# Substitutions in an antibody against a DUF503 protein

The target is a DUF503 domain-containing protein from unclassified Chloroflexota, possibly a single domain of it, and the binder is an antibody Fv.

Target sequence: MALCYIEIKIDLPFAQNLKDKRSILTSISSRISKKYNVSIAEIDFNDVWKSAKLGMAIVAQNGRIFDSMIECITVYIETTFPEIRVSIIHKEIL

Starting design: VH: EVKLVESGGGLVKPGGSLKLSCAASGFDFDDYPMSWVRQTPEKRLEWVVSIYVLGRIYYLDSVKGRFTVSRDNARNILYLQMTSLRSEDTAMYFCARIEVYRSKRALVMDVWGAGTSVTVSS VL: DVLMTQTPLSLPVSLGDQASISCRSSQTLLDDNWRKTLDWFLQKPGQSPKLLIYKISNRASGVPDRFSGSGSGTDFTLKISRVEAEDLGVYYCFQASLGKSTFGGGTKLEIK

This is the structural model for those sequences.
């Protein structure tokens, strides 16, 4: 059994205020959780409406799938929400 | 089964307005970007507009300010509100779903409707 | 804005021939950030366009292996190794983008 934790930075250049940012992040998080078995939370930049940092945790029987899952999730975010920019800034396998 | 059905086309005078509809079924409509594409009488295809899931919209320059795309995710309908119509807007209008082929990192208009005809003529 | 130039405009063939259709872009395509790539569509008479090839060389579901796409940079080619009657129609290349997108002018594949 393996656990992967990643931190993703998201840039929201079109966000107009904090309420707008929270609505966007809720939509993003809910759509990711609907499609992938991951736990997601905003972990930094709570006061900044053009940026967010999300923490995501993934559990699997075998750690060999984590790179492909991360790629799938990243591509899903980039293609479903092309208005945002996403980058992985931390990855840790436990 | 994925299905797209356009409606609302017709004959309209220059300067007039028309609202096209595209009814979608067989997929989770609100998760997909959508496009309008038109085909002129000369059989040229022109991409007109795409609308993305978070609301970003890209228009063909010649229709910007005259055409407005919108979607009703509760009813699974894509709209194209056309105003200030010109003779060069005469075309068959198709709606298309943009699908994701993740293994190839590709966004693709994979399903098209049969189209609805718009004629702008005096 | 990307201009797509497609040649020839008309391509008369006999059944069983090889066919080759060219598409040239005014800008380099293939963008790792999903910004620009190239697709091919086939429109048979009386039908809407159907996806044939996406991202230069990938066949859409159900497309026979006699269709192949290739190219890079600004120069792209669709080849049909043995033309069959169901292949007749108009072929369009398409610069696919996360923003503004552009079709080529079309190539009519028809019987001599």
């Amino acid at each position: 059994m393996a656990l992967c934790y990643i931190e993703i930075k998201i840039d929201l250049p079109f966000a107009q205020n904090l309420k707008d940012k929270r609505s966007i992040l809720t939509s993003i998080s809910s759509r990711i959780s609907k499609k992938y078995n991951v736990s997601i939370a905003e972990i930094d930049f709570n006061d900044v409406w053009k940026s967010a940092k999300l923490g995501m945790a993934i559990v699997a029987q075998n750690g060999r799938i984590f790179d492909s899952m991360i790629e799938c999730i990243t591509v899903y975010i980039e293609t479903t929400f092309p208005e945002i920019r996403v980058s992985i800034i931390h990855k840790e396998i436990l | 089964e994925v299905k797209l059905v356009e409606s609302g086309g017709g004959l309209v005078k220059p300067g007039g307005s028309l609202k096209l509809s595209c009814a979608a079924s067989g997929f989770d409509f609100d998760d997909y970007p959508m496009s309008w594409v038109r085909q002129t009488p000369e059989k040229r295809l022109e991409w007109v507009v795409s609308i993305y899931v978070l609301g970003r919209i890209y228009y063909l320059d010649s229709v910007k300010g005259r055409f407005t795309v919108s979607r009703d995710n509760a009813r699974n309908i894509l709209y194209l509100q056309m105003t200030s119509l010109r003779s060069e807007d005469t075309a068959m209008y198709f709606c298309a779903r943009i699908e994701v082929y993740r293994s190839k990192r590709a966004l693709v208009m994979d399903v098209w409707g049969a189209g609805t005809s718009v004629t702008v003529s005096s | 804005d990307v201009l797509m130039t497609q040649t020839p405009l008309s391509l008369p063939v006999s059944l069983g021939d090889q066919a080759s259709i060219s598409c040239r872009s005014s800008q380099t395509l293939l963008d790792d950030n999903w910004r620009k790539t190239l697709d091919w569509f086939l429109q048979k008479p009386g039908q809407s366009p159907k996806l044939l090839i996406y991202k230069i060389s990938n066949r859409a579901s159900g497309v026979p292996d006699r269709f192949s796409g290739s190219g890079s940079g600004t120069d792209f080619t669709l080849k049909i190794s043995r033309v069959e009657a169901e292949d007749l129609g108009v072929y369009y290349c398409f610069q696919a983008s996360l923003g503004k997108s552009t079709f080529g002018g079309g190539t009519k594949l028809e019987i001599k």

Every structure and outcome here comes from computation, not from measurement. Numbering is sequential along each chain.

The heavy chain makes most of the starting interface. In CDR-H1, D30 and D31 engage target R31. In CDR-H2, Y52, V53, L54 and R56 lie along target residues T80 to E83. In CDR-H3, V100, R102, R105 and L107 meet the helix carrying target E71, V75, E78 and T79. Light-chain W34 and L98 touch target T79 and P82, respectively.

Each candidate is compared with the template, the best design so far, which stays in place until a candidate beats it.

## Heavy-chain L54->R

Following L54->R, how does predicted binding compare with the template's?

Prediction: It is far worse. Leucine rests against target F81, whereas with arginine the model finds no reliable way to seat the binder. A charged side chain probably suits this nonpolar spot poorly.

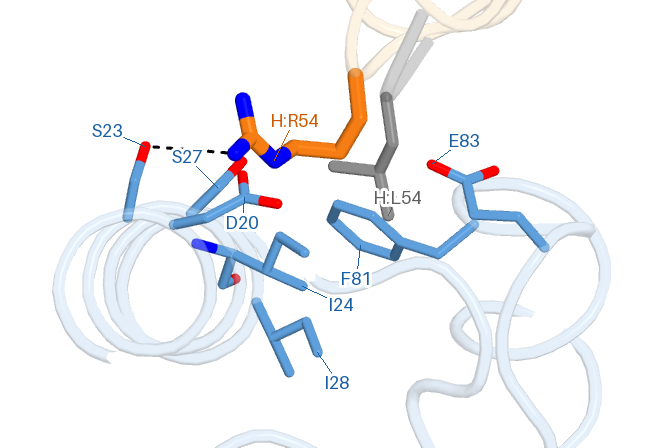
Heavy-chain L54->R near target I24, I28 and F81, with the old side chain gray, the new one orange and target residues blue. Throughout, dashed lines are the polar contacts of just the one model drawn; a bond that most other predictions lack is treated as absent in the text.

## Light-chain K100->V

What happens to predicted binding with K100->V?

Prediction: It goes up, and this candidate becomes the template. Neither side chain at this CDR-L3 position keeps in contact with the target. Heavy-chain Y52 gains packing against target E83, so the benefit may be indirect.

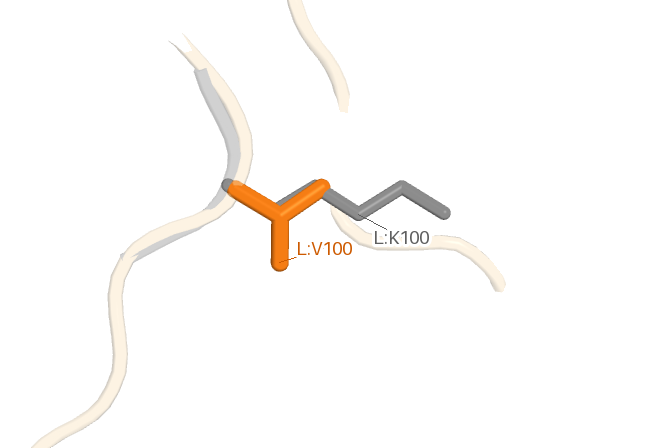
Light-chain K100->V, with the old binder overlaid on the new pose and no target residue close enough to show.

## Heavy-chain D31->T

Does D31->T reduce the binder's predicted hold on the target?

Prediction: Yes, the hold is reduced. In the template, aspartate forms salt bridges with target R31 and K35, hydrogen-bonds to Y76 and lies against Y76 and T80. Threonine only grazes R31, and the bridge from heavy-chain D28 to target K35 also disappears. This basic patch appears to need a negative charge.

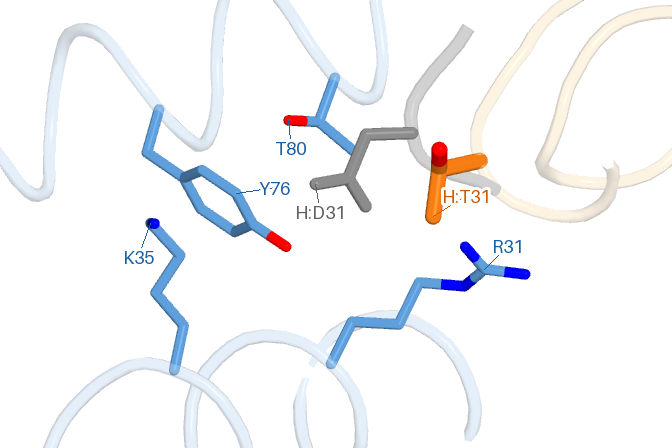
Heavy-chain D31->T with target R31, K35, Y76 and T80.

## Heavy-chain V100->S

Is the V100->S candidate expected to bind better or worse than the template?

Prediction: Neither, it is about the same, so valine stays. Valine touches target T79 and P82, while the smaller, polar serine keeps only T79. This position's contact with P82 seems dispensable.

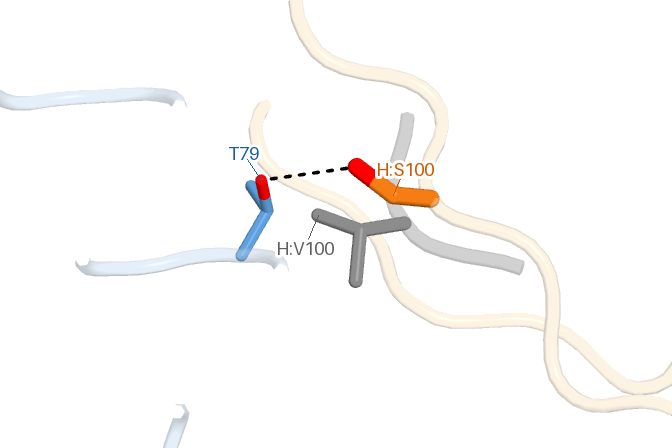
Heavy-chain V100->S beside target T79, with the old binder overlaid on the new pose.

## Light-chain L98->W

Does L98->W hurt predicted binding?

Prediction: Yes, it hurts. Both side chains lie against target E83. Elsewhere, heavy-chain D28 and D31 lose their salt bridges to target K35, although heavy-chain D30 gains one to target R31. The bulky ring may disturb how the binder sits.

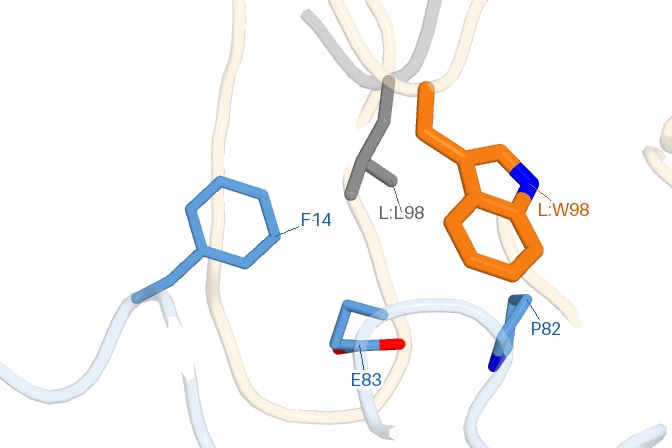
Light-chain L98->W with target F14, P82 and E83.

## Heavy-chain V53->D

Would V53->D make modelled binding weaker or stronger?

Prediction: Weaker, most likely. Valine nestles against target R31, T80 and F81. Aspartate keeps F81 and forms a salt bridge with R31, but the pose shifts and heavy-chain D28 and D31 lose their bridges to target K35. The new charge pair apparently fails to repay that disruption.

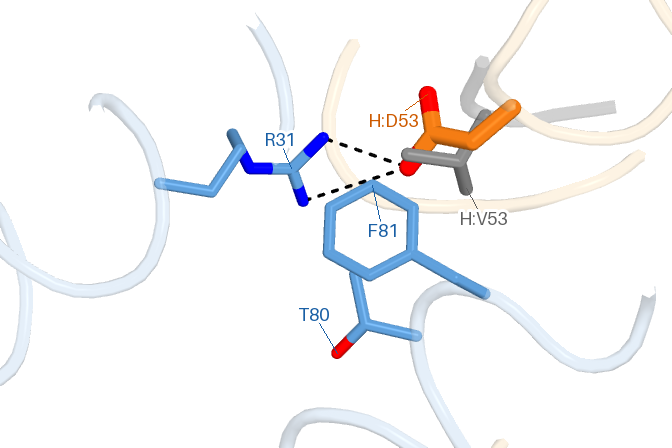
Heavy-chain V53->D with target R31, T80 and F81.

## Heavy-chain L54->A

Following L54->A, how does predicted binding compare with the template's?

Prediction: It is worse. Leucine now reaches target I28, F81 and E83, and alanine reaches only F81. Together with the arginine result, this suggests that the site needs both nonpolar character and enough bulk.

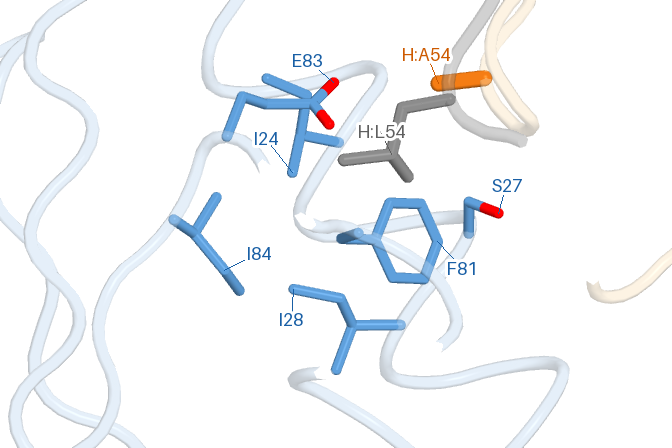
Heavy-chain L54->A near target I28, F81 and E83.

## Light-chain W34->P

What happens to predicted binding with W34->P?

Prediction: It goes up, and proline joins light-chain V100 in the template. Tryptophan lies against target P82, while proline has no lasting target contact. Heavy-chain R56 gains packing against target E83. Removing the ring or stiffening CDR-L1 may help the binder settle, though the contacts cannot establish this.

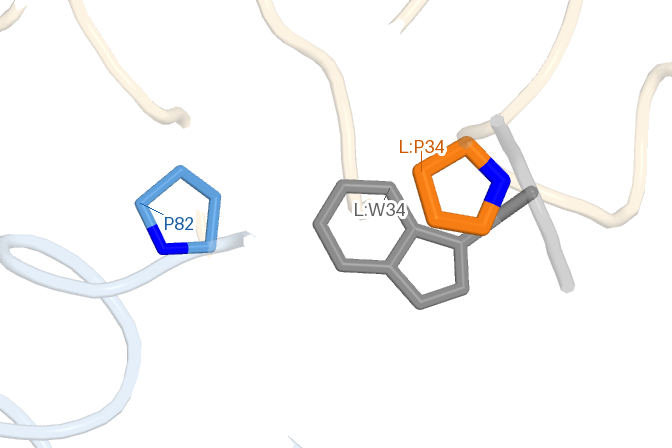
Light-chain W34->P beside target P82.

## Heavy-chain V53->D with light-chain P34 in place

Does V53->D reduce the predicted hold of the current template?

Prediction: Yes, greatly. Aspartate again pairs with target R31, but gives up all of valine's packing against R31, T80 and F81. Heavy-chain D30 and D31 lose their bonds to target R31, and heavy-chain D28 its bridge to target K35. The added acid may compete with its neighbours, and new contacts from heavy-chain R102 to target Y76 and T79 do not compensate.

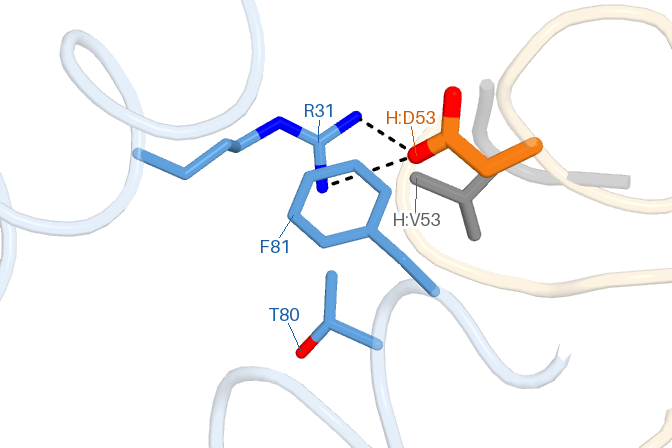
Heavy-chain V53->D with target R31, T80 and F81.

## Heavy-chain D31->Y

Is the D31->Y candidate expected to bind better or worse than the template?

Prediction: Far worse. Tyrosine merely brushes target R31, K34 and Y76, leaving none of aspartate's salt bridges or its hydrogen bond. Heavy-chain D28 again lets go of target K35. Like threonine, tyrosine lacks the charge, and its size probably adds to the penalty.

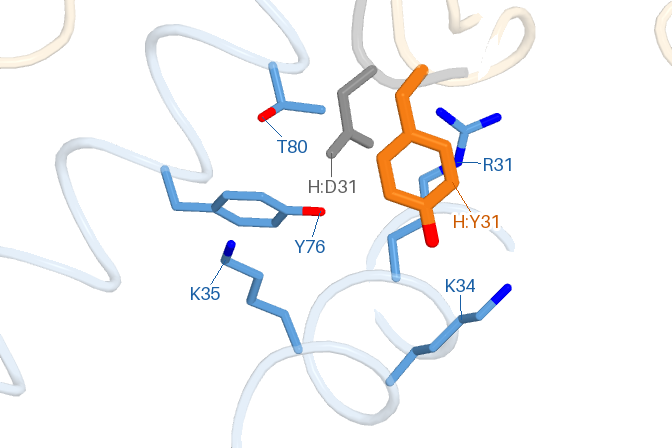
Heavy-chain D31->Y with target R31, K34, K35 and Y76.

## Heavy-chain E99->K

Does E99->K hurt predicted binding?

Prediction: No, it helps, and lysine joins the template. Neither residue at this CDR-H3 position holds a contact with the target, so contacts do not explain the gain. Reversing the charge could affect the loop's shape or its attraction to the target's acidic residues.

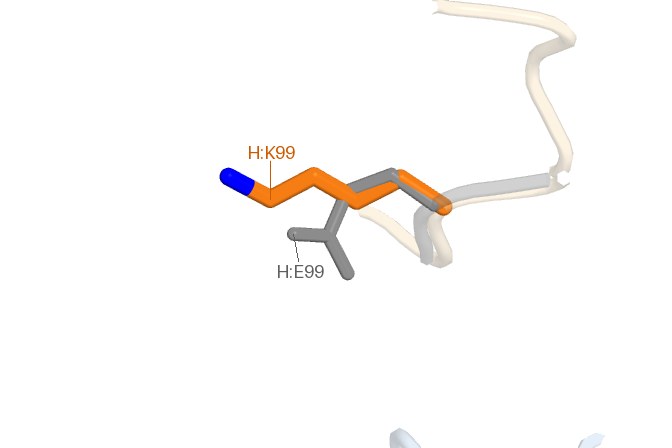
Heavy-chain E99->K, with no target residue close enough to show.

## Heavy-chain K104->I

Would K104->I make modelled binding weaker or stronger?

Prediction: Probably neither; it is roughly equal, so lysine stays. Neither side chain consistently touches the target, which may be why this CDR-H3 position tolerates trading a charge for a nonpolar group.

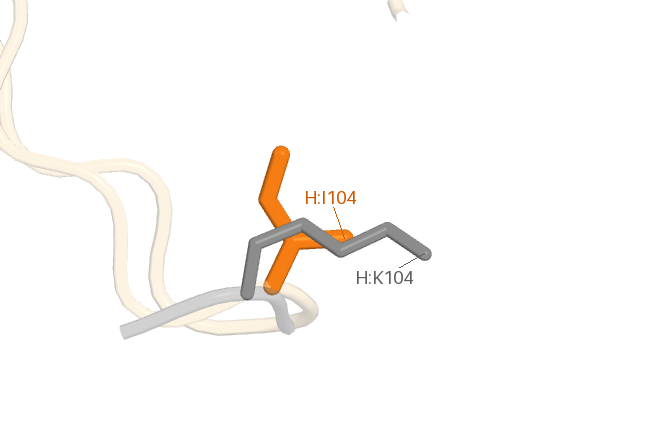
Heavy-chain K104->I, with no target residue close enough to show.

## Light-chain L98->R

Following L98->R, how does predicted binding compare with the template's?

Prediction: It is worse. Leucine now lies against target P82 and E83. Arginine keeps only E83 and forms no salt bridge with it. Light-chain R35 also comes close to target R85, which may add repulsion.

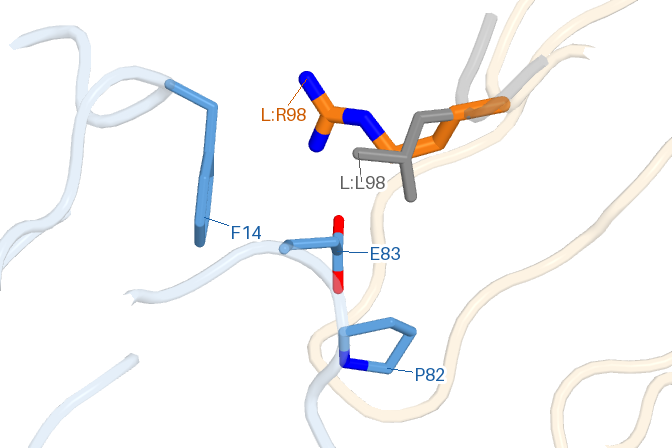
Light-chain L98->R with target F14, P82 and E83.

## Heavy-chain Y52->T

What happens to predicted binding with Y52->T?

Prediction: It goes down. Tyrosine spans target P82 and E83. Threonine keeps E83 and hydrogen-bonds to it, but loses P82. The ring's broad surface seems to be worth more than the added bond.

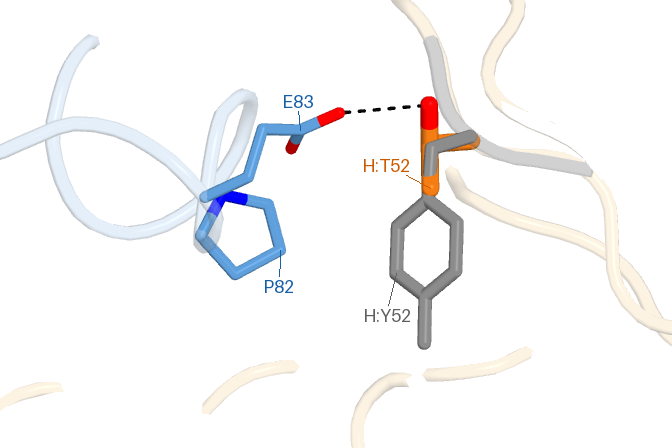
Heavy-chain Y52->T with target P82 and E83.

## Light-chain L98->K

Does L98->K reduce the binder's predicted hold on the target?

Prediction: Yes, the hold is reduced. Lysine trades leucine's packing against target P82 and E83 for a hydrogen bond to the P82 backbone, while heavy-chain Y58 gains one to target E83. Considering tryptophan and arginine too, a medium-sized aliphatic side chain appears to fit best.

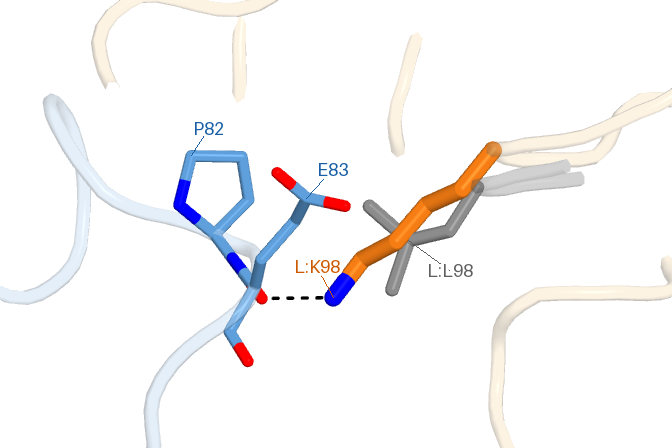
Light-chain L98->K with target P82 and E83.

## Heavy-chain R102->Q

Is the R102->Q candidate expected to bind better or worse than the template?

Prediction: Worse. In the template, arginine forms salt bridges with target E71 and E78 and lies along V75 and E78. Glutamine preserves the packing and hydrogen-bonds to E78, so the missing positive charge is the likely cause.

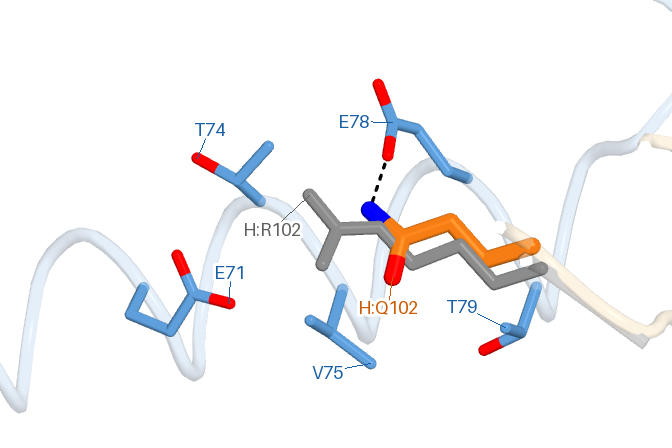
Heavy-chain R102->Q near target E71, V75 and E78.

## Heavy-chain R102->W

Does R102->W hurt predicted binding?

Prediction: Yes, severely. Tryptophan touches and hydrogen-bonds to target E78, but loses both salt bridges and the contact with V75. Light-chain R35 also approaches target R85. Giving up packing as well as charge may explain why it fares worse than glutamine.

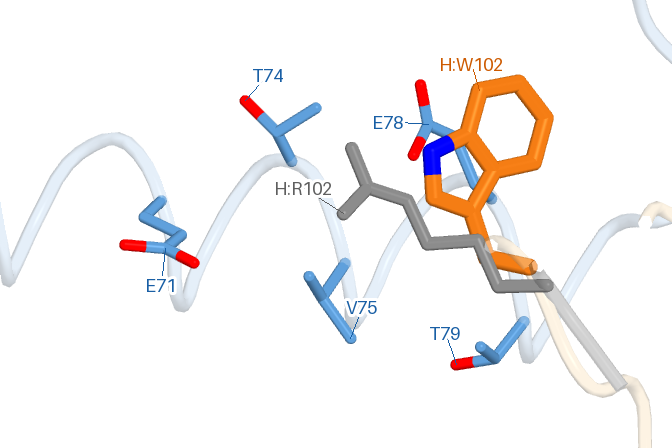
Heavy-chain R102->W near target E71, V75 and E78.

## The best design and what the target wants

The best design combines light-chain K100->V/W34->P with heavy-chain E99->K. It is predicted to bind far better than the starting design, and its modelled interface is moderately confident.

Final design: VH: EVKLVESGGGLVKPGGSLKLSCAASGFDFDDYPMSWVRQTPEKRLEWVVSIYVLGRIYYLDSVKGRFTVSRDNARNILYLQMTSLRSEDTAMYFCARIKVYRSKRALVMDVWGAGTSVTVSS VL: DVLMTQTPLSLPVSLGDQASISCRSSQTLLDDNPRKTLDWFLQKPGQSPKLLIYKISNRASGVPDRFSGSGSGTDFTLKISRVEAEDLGVYYCFQASLGVSTFGGGTKLEIK

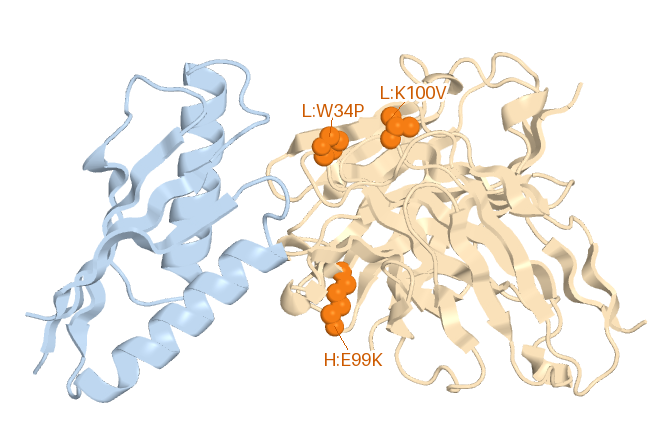
The final complex, with the target pale blue, the binder pale orange and side chains that differ from the start as orange spheres.

The predictions favor matching charges at two sites. Heavy-chain D31, accompanied by D28, supplies negative charge to the patch formed by target R31 and K35. Heavy-chain R102 supplies a long, positive side chain to target E71 and E78.

They also favor close packing around target F81 and P82. That means a small nonpolar residue at heavy-chain V53, a larger aliphatic one at heavy-chain L54 reaching target I24 and I28, an aromatic ring at heavy-chain Y52 and leucine at light-chain L98.

Heavy-chain V100 and K104 each tolerate the one alternative tried. All three retained substitutions leave side chains with no lasting target contact, so positions beside the interface deserve exploring.

The predictions argue against neutralizing heavy-chain D31 or R102, shrinking heavy-chain Y52 or L54, putting tryptophan at light-chain L98, and placing a charge at heavy-chain V53, heavy-chain L54 or light-chain L98, even when an opposite charge on the target lies nearby.